# Side-chain changes in an antibody Fv against a RelE/ParE family toxin

## The starting design

The starting design is an antibody Fv, a heavy variable domain paired with a light one. Its target is a RelE/ParE family toxin from a type II toxin-antitoxin system. The Fv has no reliably predicted position on the toxin, so we cannot yet say which residues meet. All structures and binding effects described here come from computation, and none from measurement.

Target sequence: MIVVRLTPLAEAELEAIADYIARDNPRRALSFVQELRDRCLSLADMPLTFPLVPRYEDRGIRHRVHGNYQIFYRVLGDPPARIDVLHVLHSARNYAALLFD

Starting design: VH: QVQLQQSGPRLVRPSQTLSLTCAISGDSIKNPLYDWSWIRQSPSRGLEWLGRTYVFGGGGNDYAVSVKSRITVNPDTSRNQFTLQLNSVTPEDTALYYCARIKLKTQVRPADYFDYWGQGTLVTVSS VL: QSALTQPASVSGSPGQSITISCTGTSSDVRYYRIRNWYQQHPDKAPKVLLYEVSNRASGVSSRFSGSKSGNTASLTISGLQAEDQADYHCSSELLDDGFVFGGGTKLTVL

Predicted structure:
């Protein structure tokens, strides 16, 4: 039983994504953010499936793509017991600076 | 049933390092449902969160901006305890220091809160 | 910088209801919207009362309730009792997984 925790920053980023999409399409904003949340929660079933961030593999942060967004997370415990979702960012962002600086 | 027992010196001279220990009983520092934290309380600042530690992160601690350059929080999994080190103290660091457990709200909403606290250690920084 | 503003003190008589406010600023994006409340009796560590605005922690009387309107959270104590005399602290989460506390409110039961 793996526990999934979204950090306060990841929650705020989901809200910002919803707000951005809602400017043009409020119904899609709700459904898309729910899809992102579902992708976060489902990591409990597949904690090690998605790859470590390229060139930063020693930092232990993994990423999962959904649409134009990426979910960045870490797996804690051996065997895996907890997942922290650290960020949900647009794929065009310079996420390496946010995650590794 | 969960207890956080603090120990360490109560008098520290300016420029020295304040060092406190929090021993955990009734739970494991490795329990993934919780994080571990230090908080202090003074008349001038009230309650002030100082930092939290992660057992499995390679140096992955979160520290308050106000103390980030001077603080270290270290877990010791073999002794089921964690420590606070605050370097280069001044009289403004005089406070009642608490360790506390953070109960993590998982699955949907981030609603972390401090559910168990140590007994408190009044540390005086004075020459 | 104080991010959460509480009144320094409030008072009430036994049986009355009192409310303690906790106001954040809407322009400060460093703070998450969650408000927690802690009760602290003299010479004791704080004890959680409410988390996520209105949820009571285990064992907390239904006389304690919480609400939020805009950037102001409120703790209401109904049926005030002598043992409610204590300090009350609100807190919020920071975006960097940290915490901030209000300055605290001393409740006096007359």
């Amino acid at each position: 039983m793996i526990v999934v925790r979204l950090t306060p920053l990841a929650e705020a980023e989901l809200e910002a994504i919803a707000d951005y999409i809602a400017r043009d399409n409020p119904r899609r904003a709700l459904s898309f953010v729910q899809e992102l949340r579902d992708r976060c929660l489902s990591l409990a079933d597949m904690p090690l499936t998605f790859p470590l961030v390229p060139r930063y593999e020693d930092r232990g942060i993994r990423h999962r793509v959904h649409g134009n967004y990426q979910i960045f997370y870490r797996v804690l415990g051996d065997p895996p017991a907890r997942i922290d979702v650290l960020h949900v960012l647009h794929s065009a962002r310079n996420y390496a600076a946010l995650l590794f600086d | 049933q969960v207890q956080l027992q603090q120990s360490g010196p109560r008098l520290v001279r300016p420029s020295q390092t304040l060092s406190l220990t929090c021993a955990i009983s009734g739970d494991s520092i490795k329990n993934p449902l919780y994080d571990w934290s230090w908080i202090r309380q003074s008349p001038s600042r009230g309650l002030e969160w100082l930092g939290r530690t992660y057992v499995f992160g390679g140096g992955g601690n979160d520290y308050a901006v106000s103390v980030k350059s001077r603080i270290t929080v270290n877990p010791d999994t073999s002794r089921n305890q964690f420590t606070l080190q605050l370097n280069s103290v001044t009289p403004e660091d005089t406070a009642l220091y608490y360790c506390a457990r953070i109960k993590l709200k998982t699955q949907v909403r981030p609603a972390d809160y401090f559910d168990y606290w140590g007994q408190g250690t009044l540390v005086t920084v004075s020459s | 910088q104080s991010a959460l503003t509480q009144p320094a003190s409030v008072s009430g008589s036994p049986g009355q209801s009192i409310t303690i406010s906790c106001t954040g600023t809407s322009s400060d994006v460093r703070y998450y919207r969650i408000r927690n409340w802690y009760q602290q009796h003299p010479d004791k560590a704080p004890k959680v009362l409410l988390y996520e605005v209105s949820n009571r922690a285990s064992g907390v009387s239904s006389r304690f309730s919480g609400s939020k309107s805009g950037n102001t959270a409120s703790l209401t104590i109904s049926g005030l009792q002598a043992e409610d005399q204590a300090d009350y602290h609100c807190s919020s989460e920071l975006l960097d997984d940290g915490f901030v506390f209000g300055g605290g409110t001393k409740l006096t039961v007359l």

Binder residues are marked heavy or light, and numbering runs sequentially along each chain, without an antibody numbering scheme. Each trial alters the current lead, meaning the best design so far, and is compared with it. At first, that is the starting design.

## Trial 1: heavy Y34F and heavy P110A

Following heavy Y34F and P110A, the target is predicted to be bound less well than by the current lead. The first change removes a hydroxyl in CDR-H1, and the second frees the CDR-H3 backbone from a proline ring. Neither design can be placed reliably on the target, and the effects of the two changes cannot be separated. Both are dropped.

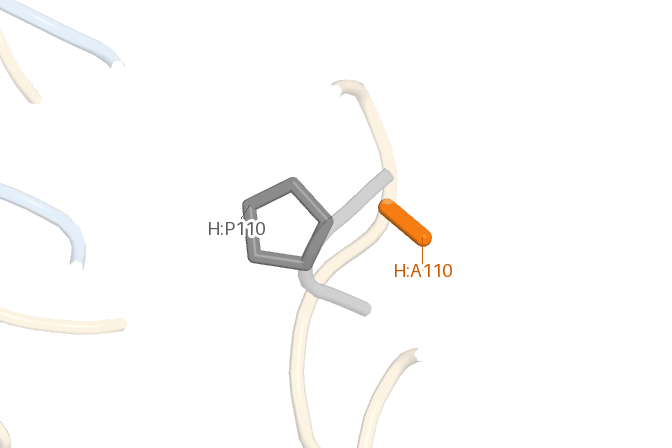
Heavy P110A, with no target residue near enough to draw; close-ups show the old side chain in gray, the new one in orange and target residues in blue. Each close-up shows one of several predicted models, with close polar atoms joined by dashes; the text counts only contacts that most of the models share.

## Trial 2: heavy P32I

Heavy P32I is a predicted loss for binding. Proline restricts the backbone of CDR-H1, whereas isoleucine allows more movement and adds a branched side chain. The loop may depend on that restraint, but with placement uncertain before and after, there are no contacts to test the idea. Heavy Pro32 stays.

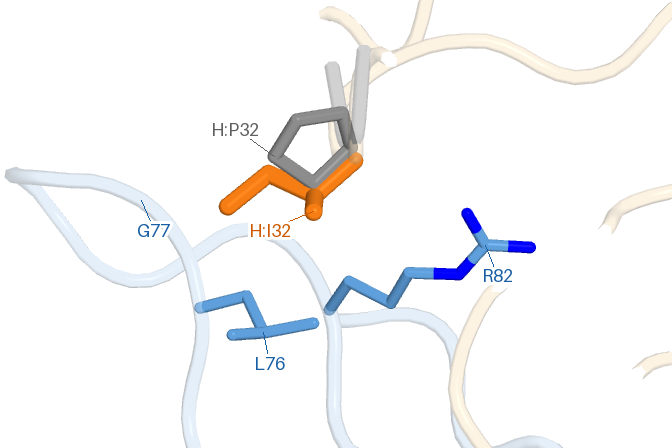
Heavy P32I with target Leu76, Gly77 and Arg82, the old binder overlaid on the new pose.

## Trial 3: heavy D35A

Applied to the current lead, heavy D35A is computed to disfavor binding. Alanine removes a negative charge from CDR-H1, along with the side chain's ability to accept hydrogen bonds. The Fv still has no settled position, so no lost partner can be identified from this comparison. Heavy Asp35 is retained.

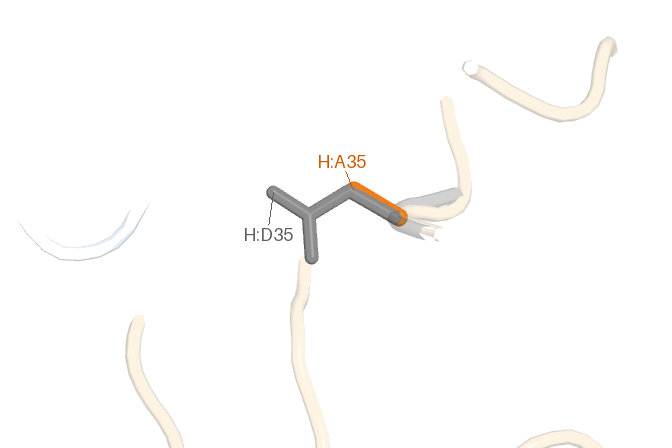
Heavy D35A, the old binder overlaid on the new pose, with no target residue close enough to show.

## Trial 4: heavy V108N

Following heavy V108N, the target is expected to be held more weakly than by the current lead. A small hydrophobic side chain in CDR-H3 becomes a polar amide, which is generally costlier to bury. Neither model is dependable enough to show whether burial matters here. Heavy Val108 remains.

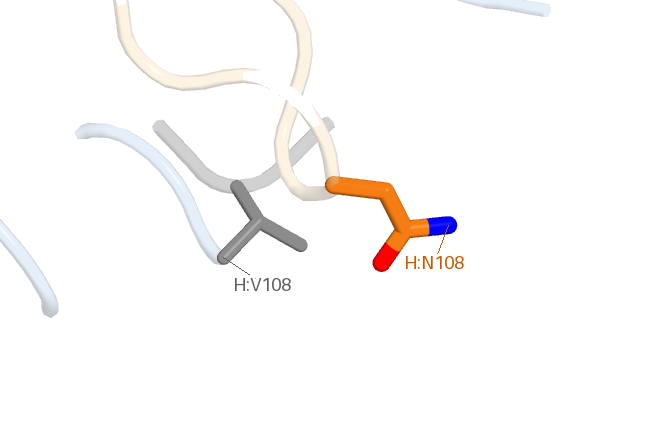
Heavy V108N, the old binder superimposed on the new pose, with no target residue in drawing range.

## Trial 5: light D97F

Light D97F is a loss for predicted binding. It trades a small acidic side chain in CDR-L3 for a large nonpolar ring, altering charge and size together. With the arrangement of the complex still unresolved, contacts offer no explanation. The starting design remains the current lead.

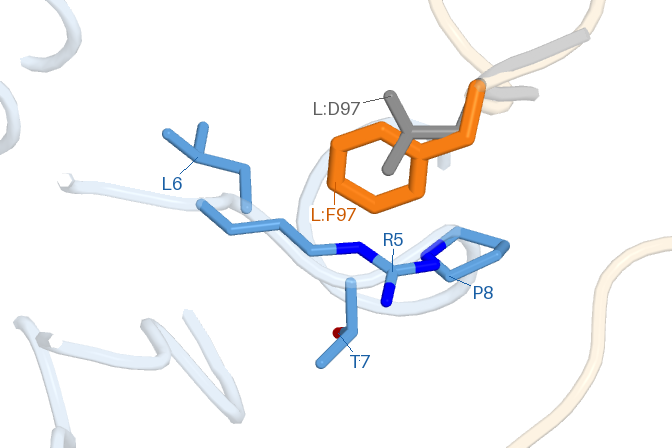
Light D97F with target Arg5, Leu6, Thr7 and Pro8, the old binder overlaid on the new pose.

## Trial 6: heavy G57E

Applied to the current lead, heavy G57E is predicted to favor binding strongly. With glycine at this CDR-H2 position the Fv has no dependable placement, and with glutamate it has one. Yet the only notable target neighbor of heavy Glu57 is Asp78, another negative charge, so direct contact does not explain the gain. One possibility is that replacing a flexible glycine limits the shapes the loop can take. Heavy G57E is carried forward.

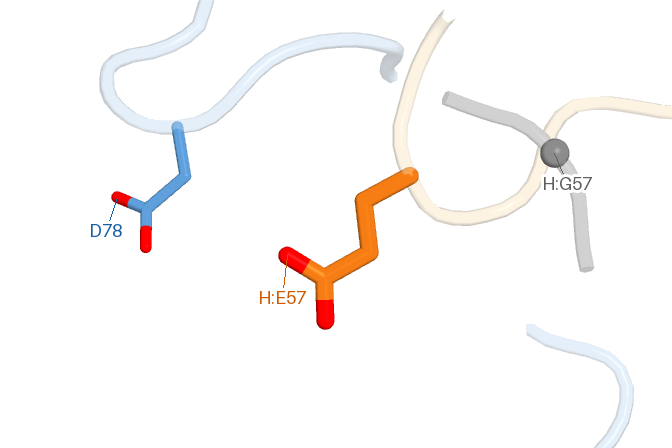
Heavy G57E beside target Asp78, the old binder superimposed on the new pose.

## Trial 7: heavy R52Y and heavy Y54K

Following heavy R52Y and Y54K, modelled binding is weaker than that of the current lead. In CDR-H2 of the lead, heavy Arg52 lies near the similarly charged target Arg5, and heavy Tyr54 grazes target Arg74 and Arg82. Neither replacement keeps a consistent contact with the target.

Elsewhere, heavy Gln107 gains a hydrogen bond to the backbone of target Ile2, light Glu93 gains a salt bridge with target Arg5, and heavy Glu57 is no longer near target Asp78. These shifts look helpful, which shows that attractive contacts need not add up to a better design. Neither change can be blamed alone, and both are dropped.

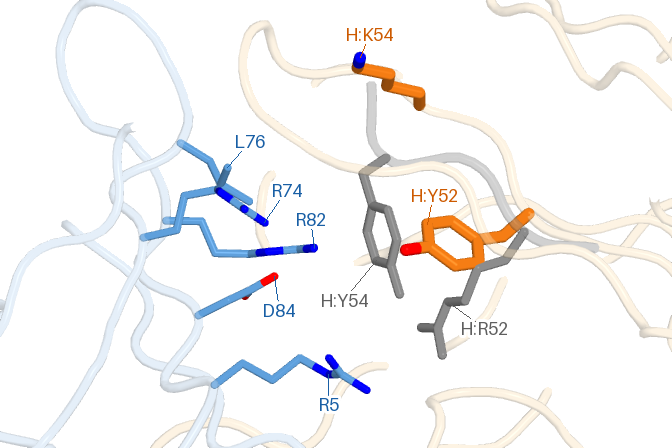
Heavy R52Y and Y54K with target Arg5, Arg74, Leu76, Arg82 and Asp84.

## Trial 8: heavy Q107V

Heavy Q107V is a computed loss for binding. In this lead, heavy Gln107 of CDR-H3 has no persistent target partner. Valine forms a main-chain hydrogen bond with the backbone of target Val4 and nestles against target Val4, Leu6 and Leu41. That looks like a good match for a hydrophobic patch, so these contacts do not account for the loss. The current lead is unchanged.

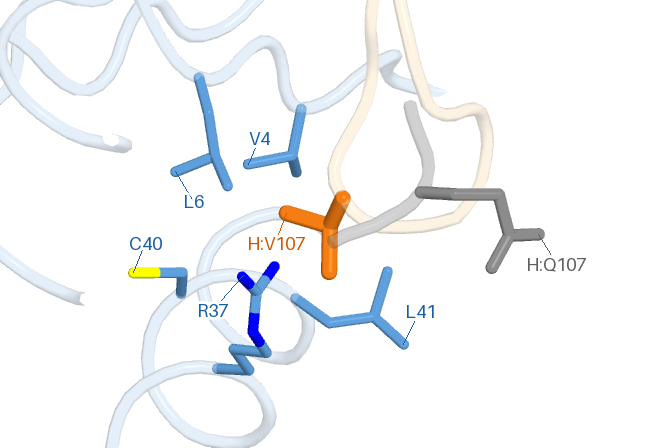
Heavy Q107V with target Val4, Leu6, Arg37, Cys40 and Leu41, the old binder overlaid on the new pose.

## Trial 9: light D97W

Applied to the current lead, light D97W is predicted to disfavor binding strongly. Light Asp97 forms a salt bridge with target Arg5. Tryptophan cannot supply that charge, and the variant loses its well-defined position on the target. Since phenylalanine also fares worse here, a reasonable inference is that the site suits a small acid better than a bulky aromatic. Light Asp97 stays.

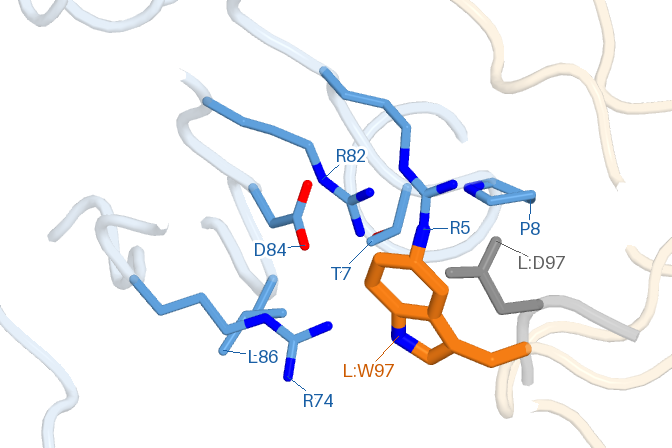
Light D97W with nearby target residues, including Arg5, Thr7 and Pro8.

## Trial 10: heavy R52E

Following heavy R52E, the target is expected to be bound far less well than by the current lead. Because heavy Arg52 sits near target Arg5, simple electrostatics suggests that glutamate would turn repulsion into attraction. Instead, the Fv can no longer be placed reliably. The arginine may have a structural role within the binder that its target contacts do not reveal, and it is retained.

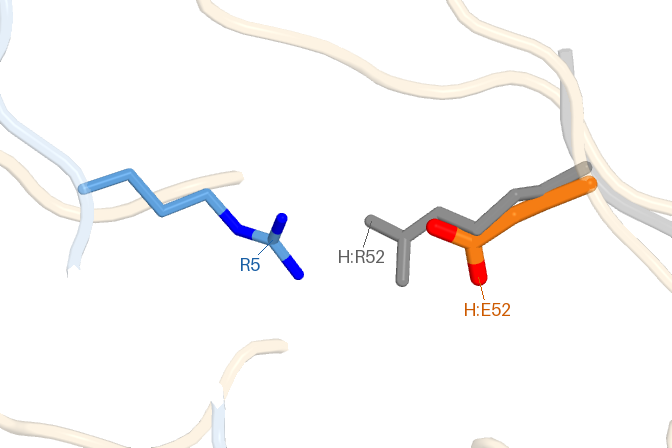
Heavy R52E with target Arg5.

## Trial 11: light E93I

Light E93I is a predicted gain for binding. Both side chains at this CDR-L3 position rest against target Pro8, but isoleucine offers the nonpolar ring a hydrocarbon surface with no charge to accommodate, which may be the advantage. The heavy chain also adjusts: heavy Pro32 now lies against target Arg82 and hydrogen-bonds to it through the backbone, while heavy Tyr54 settles against target Arg74. Light E93I joins heavy G57E in the current lead.

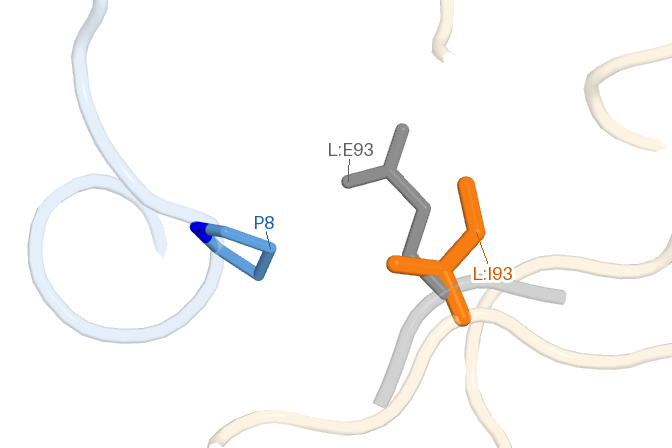
Light E93I beside target Pro8.

## Trial 12: heavy Q107V

Applied to the current lead, which now carries light Ile93, heavy Q107V is computed to favor binding. Here heavy Gln107 starts out touching target Val3 and Val4 and hydrogen-bonding to the backbones of target Ile2 and Val4. Valine keeps the main-chain bond with target Val4, fits against target Val4, Leu6, Arg37 and Leu41, and adds a backbone hydrogen bond to target Arg37.

Its neighbors engage too. Heavy Lys105 pairs its backbone with that of target Leu6 and leans on target Glu11, and heavy Val108 reaches target Leu41. In exchange, heavy Tyr54 loses its packing with target Arg74, heavy Thr106 eases off target Val3, and heavy Asp112 loses a salt bridge with target Arg5.

Only light E93I distinguishes this variant from that of trial 8, so the predicted worth of a change can depend on a residue in the other chain. Heavy Q107V is carried forward.

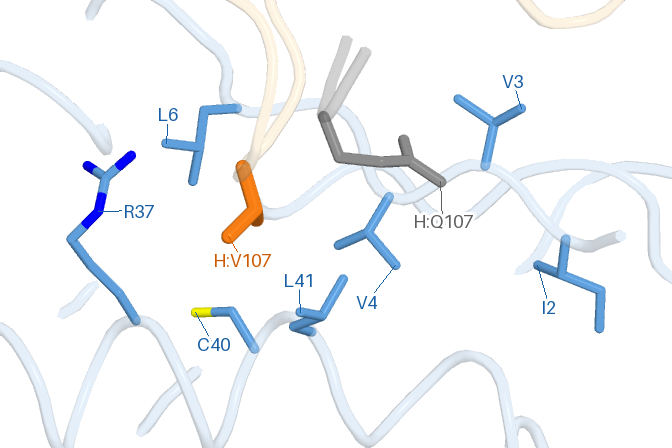
Heavy Q107V with target Ile2, Val3, Val4, Leu6, Arg37, Cys40 and Leu41.

## Trial 13: heavy F56H and light L94Y

Following heavy F56H and light L94Y, predicted binding is far weaker than that of the current lead. Heavy Phe56 in CDR-H2 covers target Leu76, Gly77 and Ala81, while light Leu94 in CDR-L3 only brushes target Pro8. The variant has no trustworthy placement. Histidine may be too polar for its patch, or tyrosine too large for its space, but this trial cannot tell which. Neither change is kept.

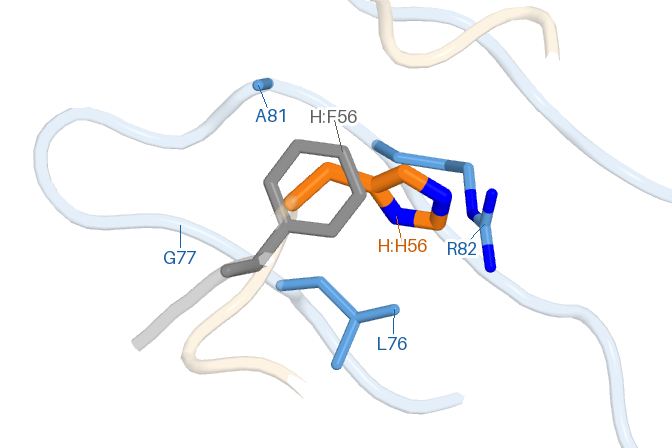
Heavy F56H with target Leu76, Gly77, Ala81 and Arg82, the variant overlaid on the earlier design's pose.

## Trial 14: heavy T106I

Heavy T106I is a large loss for modelled binding. Heavy Thr106 in CDR-H3 skims the target strand from Val3 to Leu6. Isoleucine makes firmer contact with target Val3, but neighboring heavy Val107 loses its backbone hydrogen bond to target Arg37. Extra bulk or the missing hydroxyl may disturb how the loop lies, although these modest shifts hardly explain so large an effect. Heavy Thr106 stays.

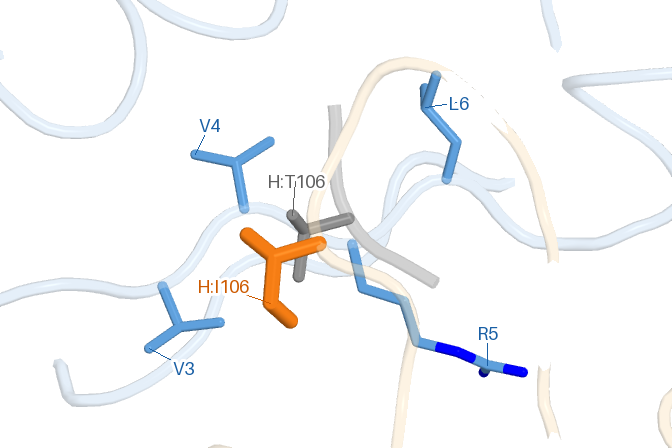
Heavy T106I alongside target Val3, Val4, Arg5 and Leu6.

## Trial 15: heavy R52G

Applied to the current lead, heavy R52G is expected to disfavor binding strongly. Glycine removes the positive charge near target Arg5, yet the Fv's position again becomes uncertain. Glutamate, glycine and tyrosine, the last in a paired change, all fare worse here. This pattern suggests that heavy Arg52 helps shape the binding surface, and it remains in place.

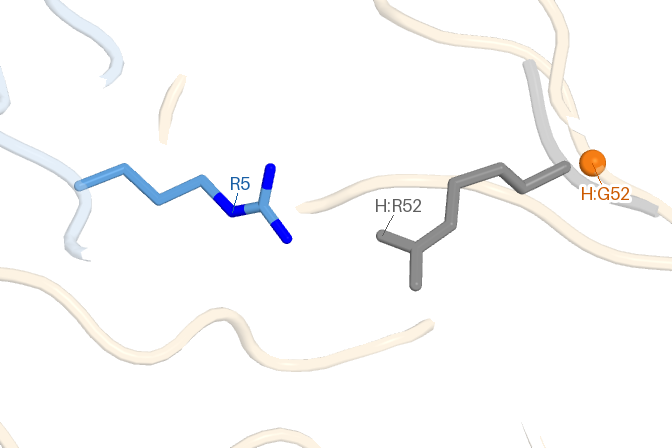
Heavy R52G with target Arg5, the variant superimposed on the earlier design's pose.

## Trial 16: heavy L104V and heavy K105R

Following heavy L104V and K105R, the target is predicted to be bound better than by the current lead. In CDR-H3, heavy Leu104 touches target Arg5 and Arg82, and the shorter valine keeps only the former. Heavy Arg105 preserves the lysine's main-chain bond with target Leu6 and its packing and salt bridge with target Glu11, and it also rests against that leucine.

Elsewhere, heavy Gly59 gains a backbone hydrogen bond to target Arg74, and heavy Glu57 is no longer close to target Asp78. A closer fit along the strand and less repulsion may both contribute, but neither change can be credited alone. Both are kept.

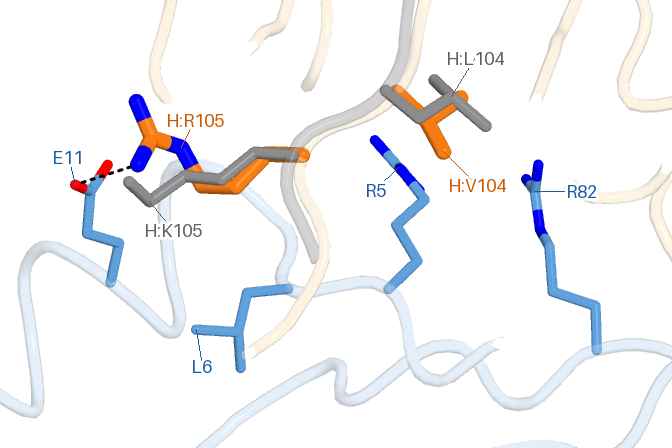
Heavy L104V and K105R with target Arg5, Leu6, Glu11 and Arg82.

## The resulting design

The best design of the series carries heavy G57E, L104V, K105R and Q107V together with light E93I. It is predicted to bind far better than the starting design, with a well-defined interface.

Final design: VH: QVQLQQSGPRLVRPSQTLSLTCAISGDSIKNPLYDWSWIRQSPSRGLEWLGRTYVFEGGGNDYAVSVKSRITVNPDTSRNQFTLQLNSVTPEDTALYYCARIKVRTVVRPADYFDYWGQGTLVTVSS VL: QSALTQPASVSGSPGQSITISCTGTSSDVRYYRIRNWYQQHPDKAPKVLLYEVSNRASGVSSRFSGSKSGNTASLTISGLQAEDQADYHCSSILLDDGFVFGGGTKLTVL

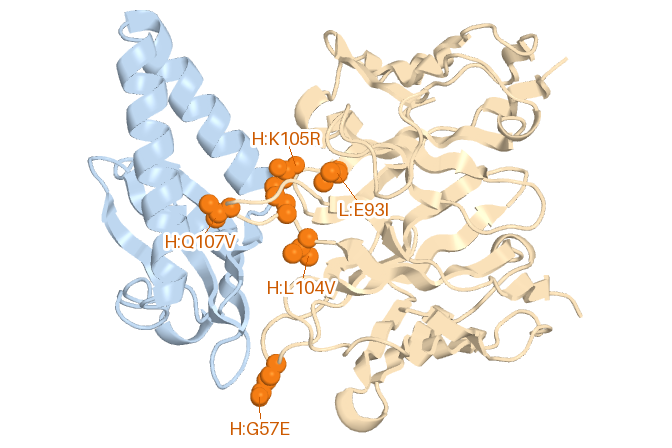
The whole final complex, with the target in pale blue, the binder in pale orange and side chains that differ from the start as orange spheres.

## What this target wants from a binder

The predictions favor a CDR-H3 that runs along the target strand from Val3 to Leu6, pairing backbones through heavy positions 105 and 107. Heavy 105 suits a long positive side chain that reaches target Glu11, with arginine favored in combination with heavy Val104. Small hydrophobic side chains at heavy 107 and 108 meet the patch around target Val4, Leu6 and Leu41. Heavy Val107, however, is favored only once light Ile93 is present, lying against target Pro8.

Around this core, the favored design matches the target's charges. Light Asp97 pairs with target Arg5, heavy Asp35 with target Arg82, and the untested light Arg33 and Arg35 with target Glu11 and Glu15. Nonpolar contacts complete the site, with heavy Pro32 and Leu33 at target Val3, heavy Phe56 at target Leu76 and Ala81, and light Leu95 at target Leu9. Glutamate is strongly preferred to glycine at heavy 57, though no direct contact explains why.

The predictions argue against aromatics at light 97, isoleucine at heavy 32 or 106, alanine at heavy 35 and asparagine at heavy 108. They also disfavor every tested replacement of heavy Arg52, despite its positively charged neighbor on the target.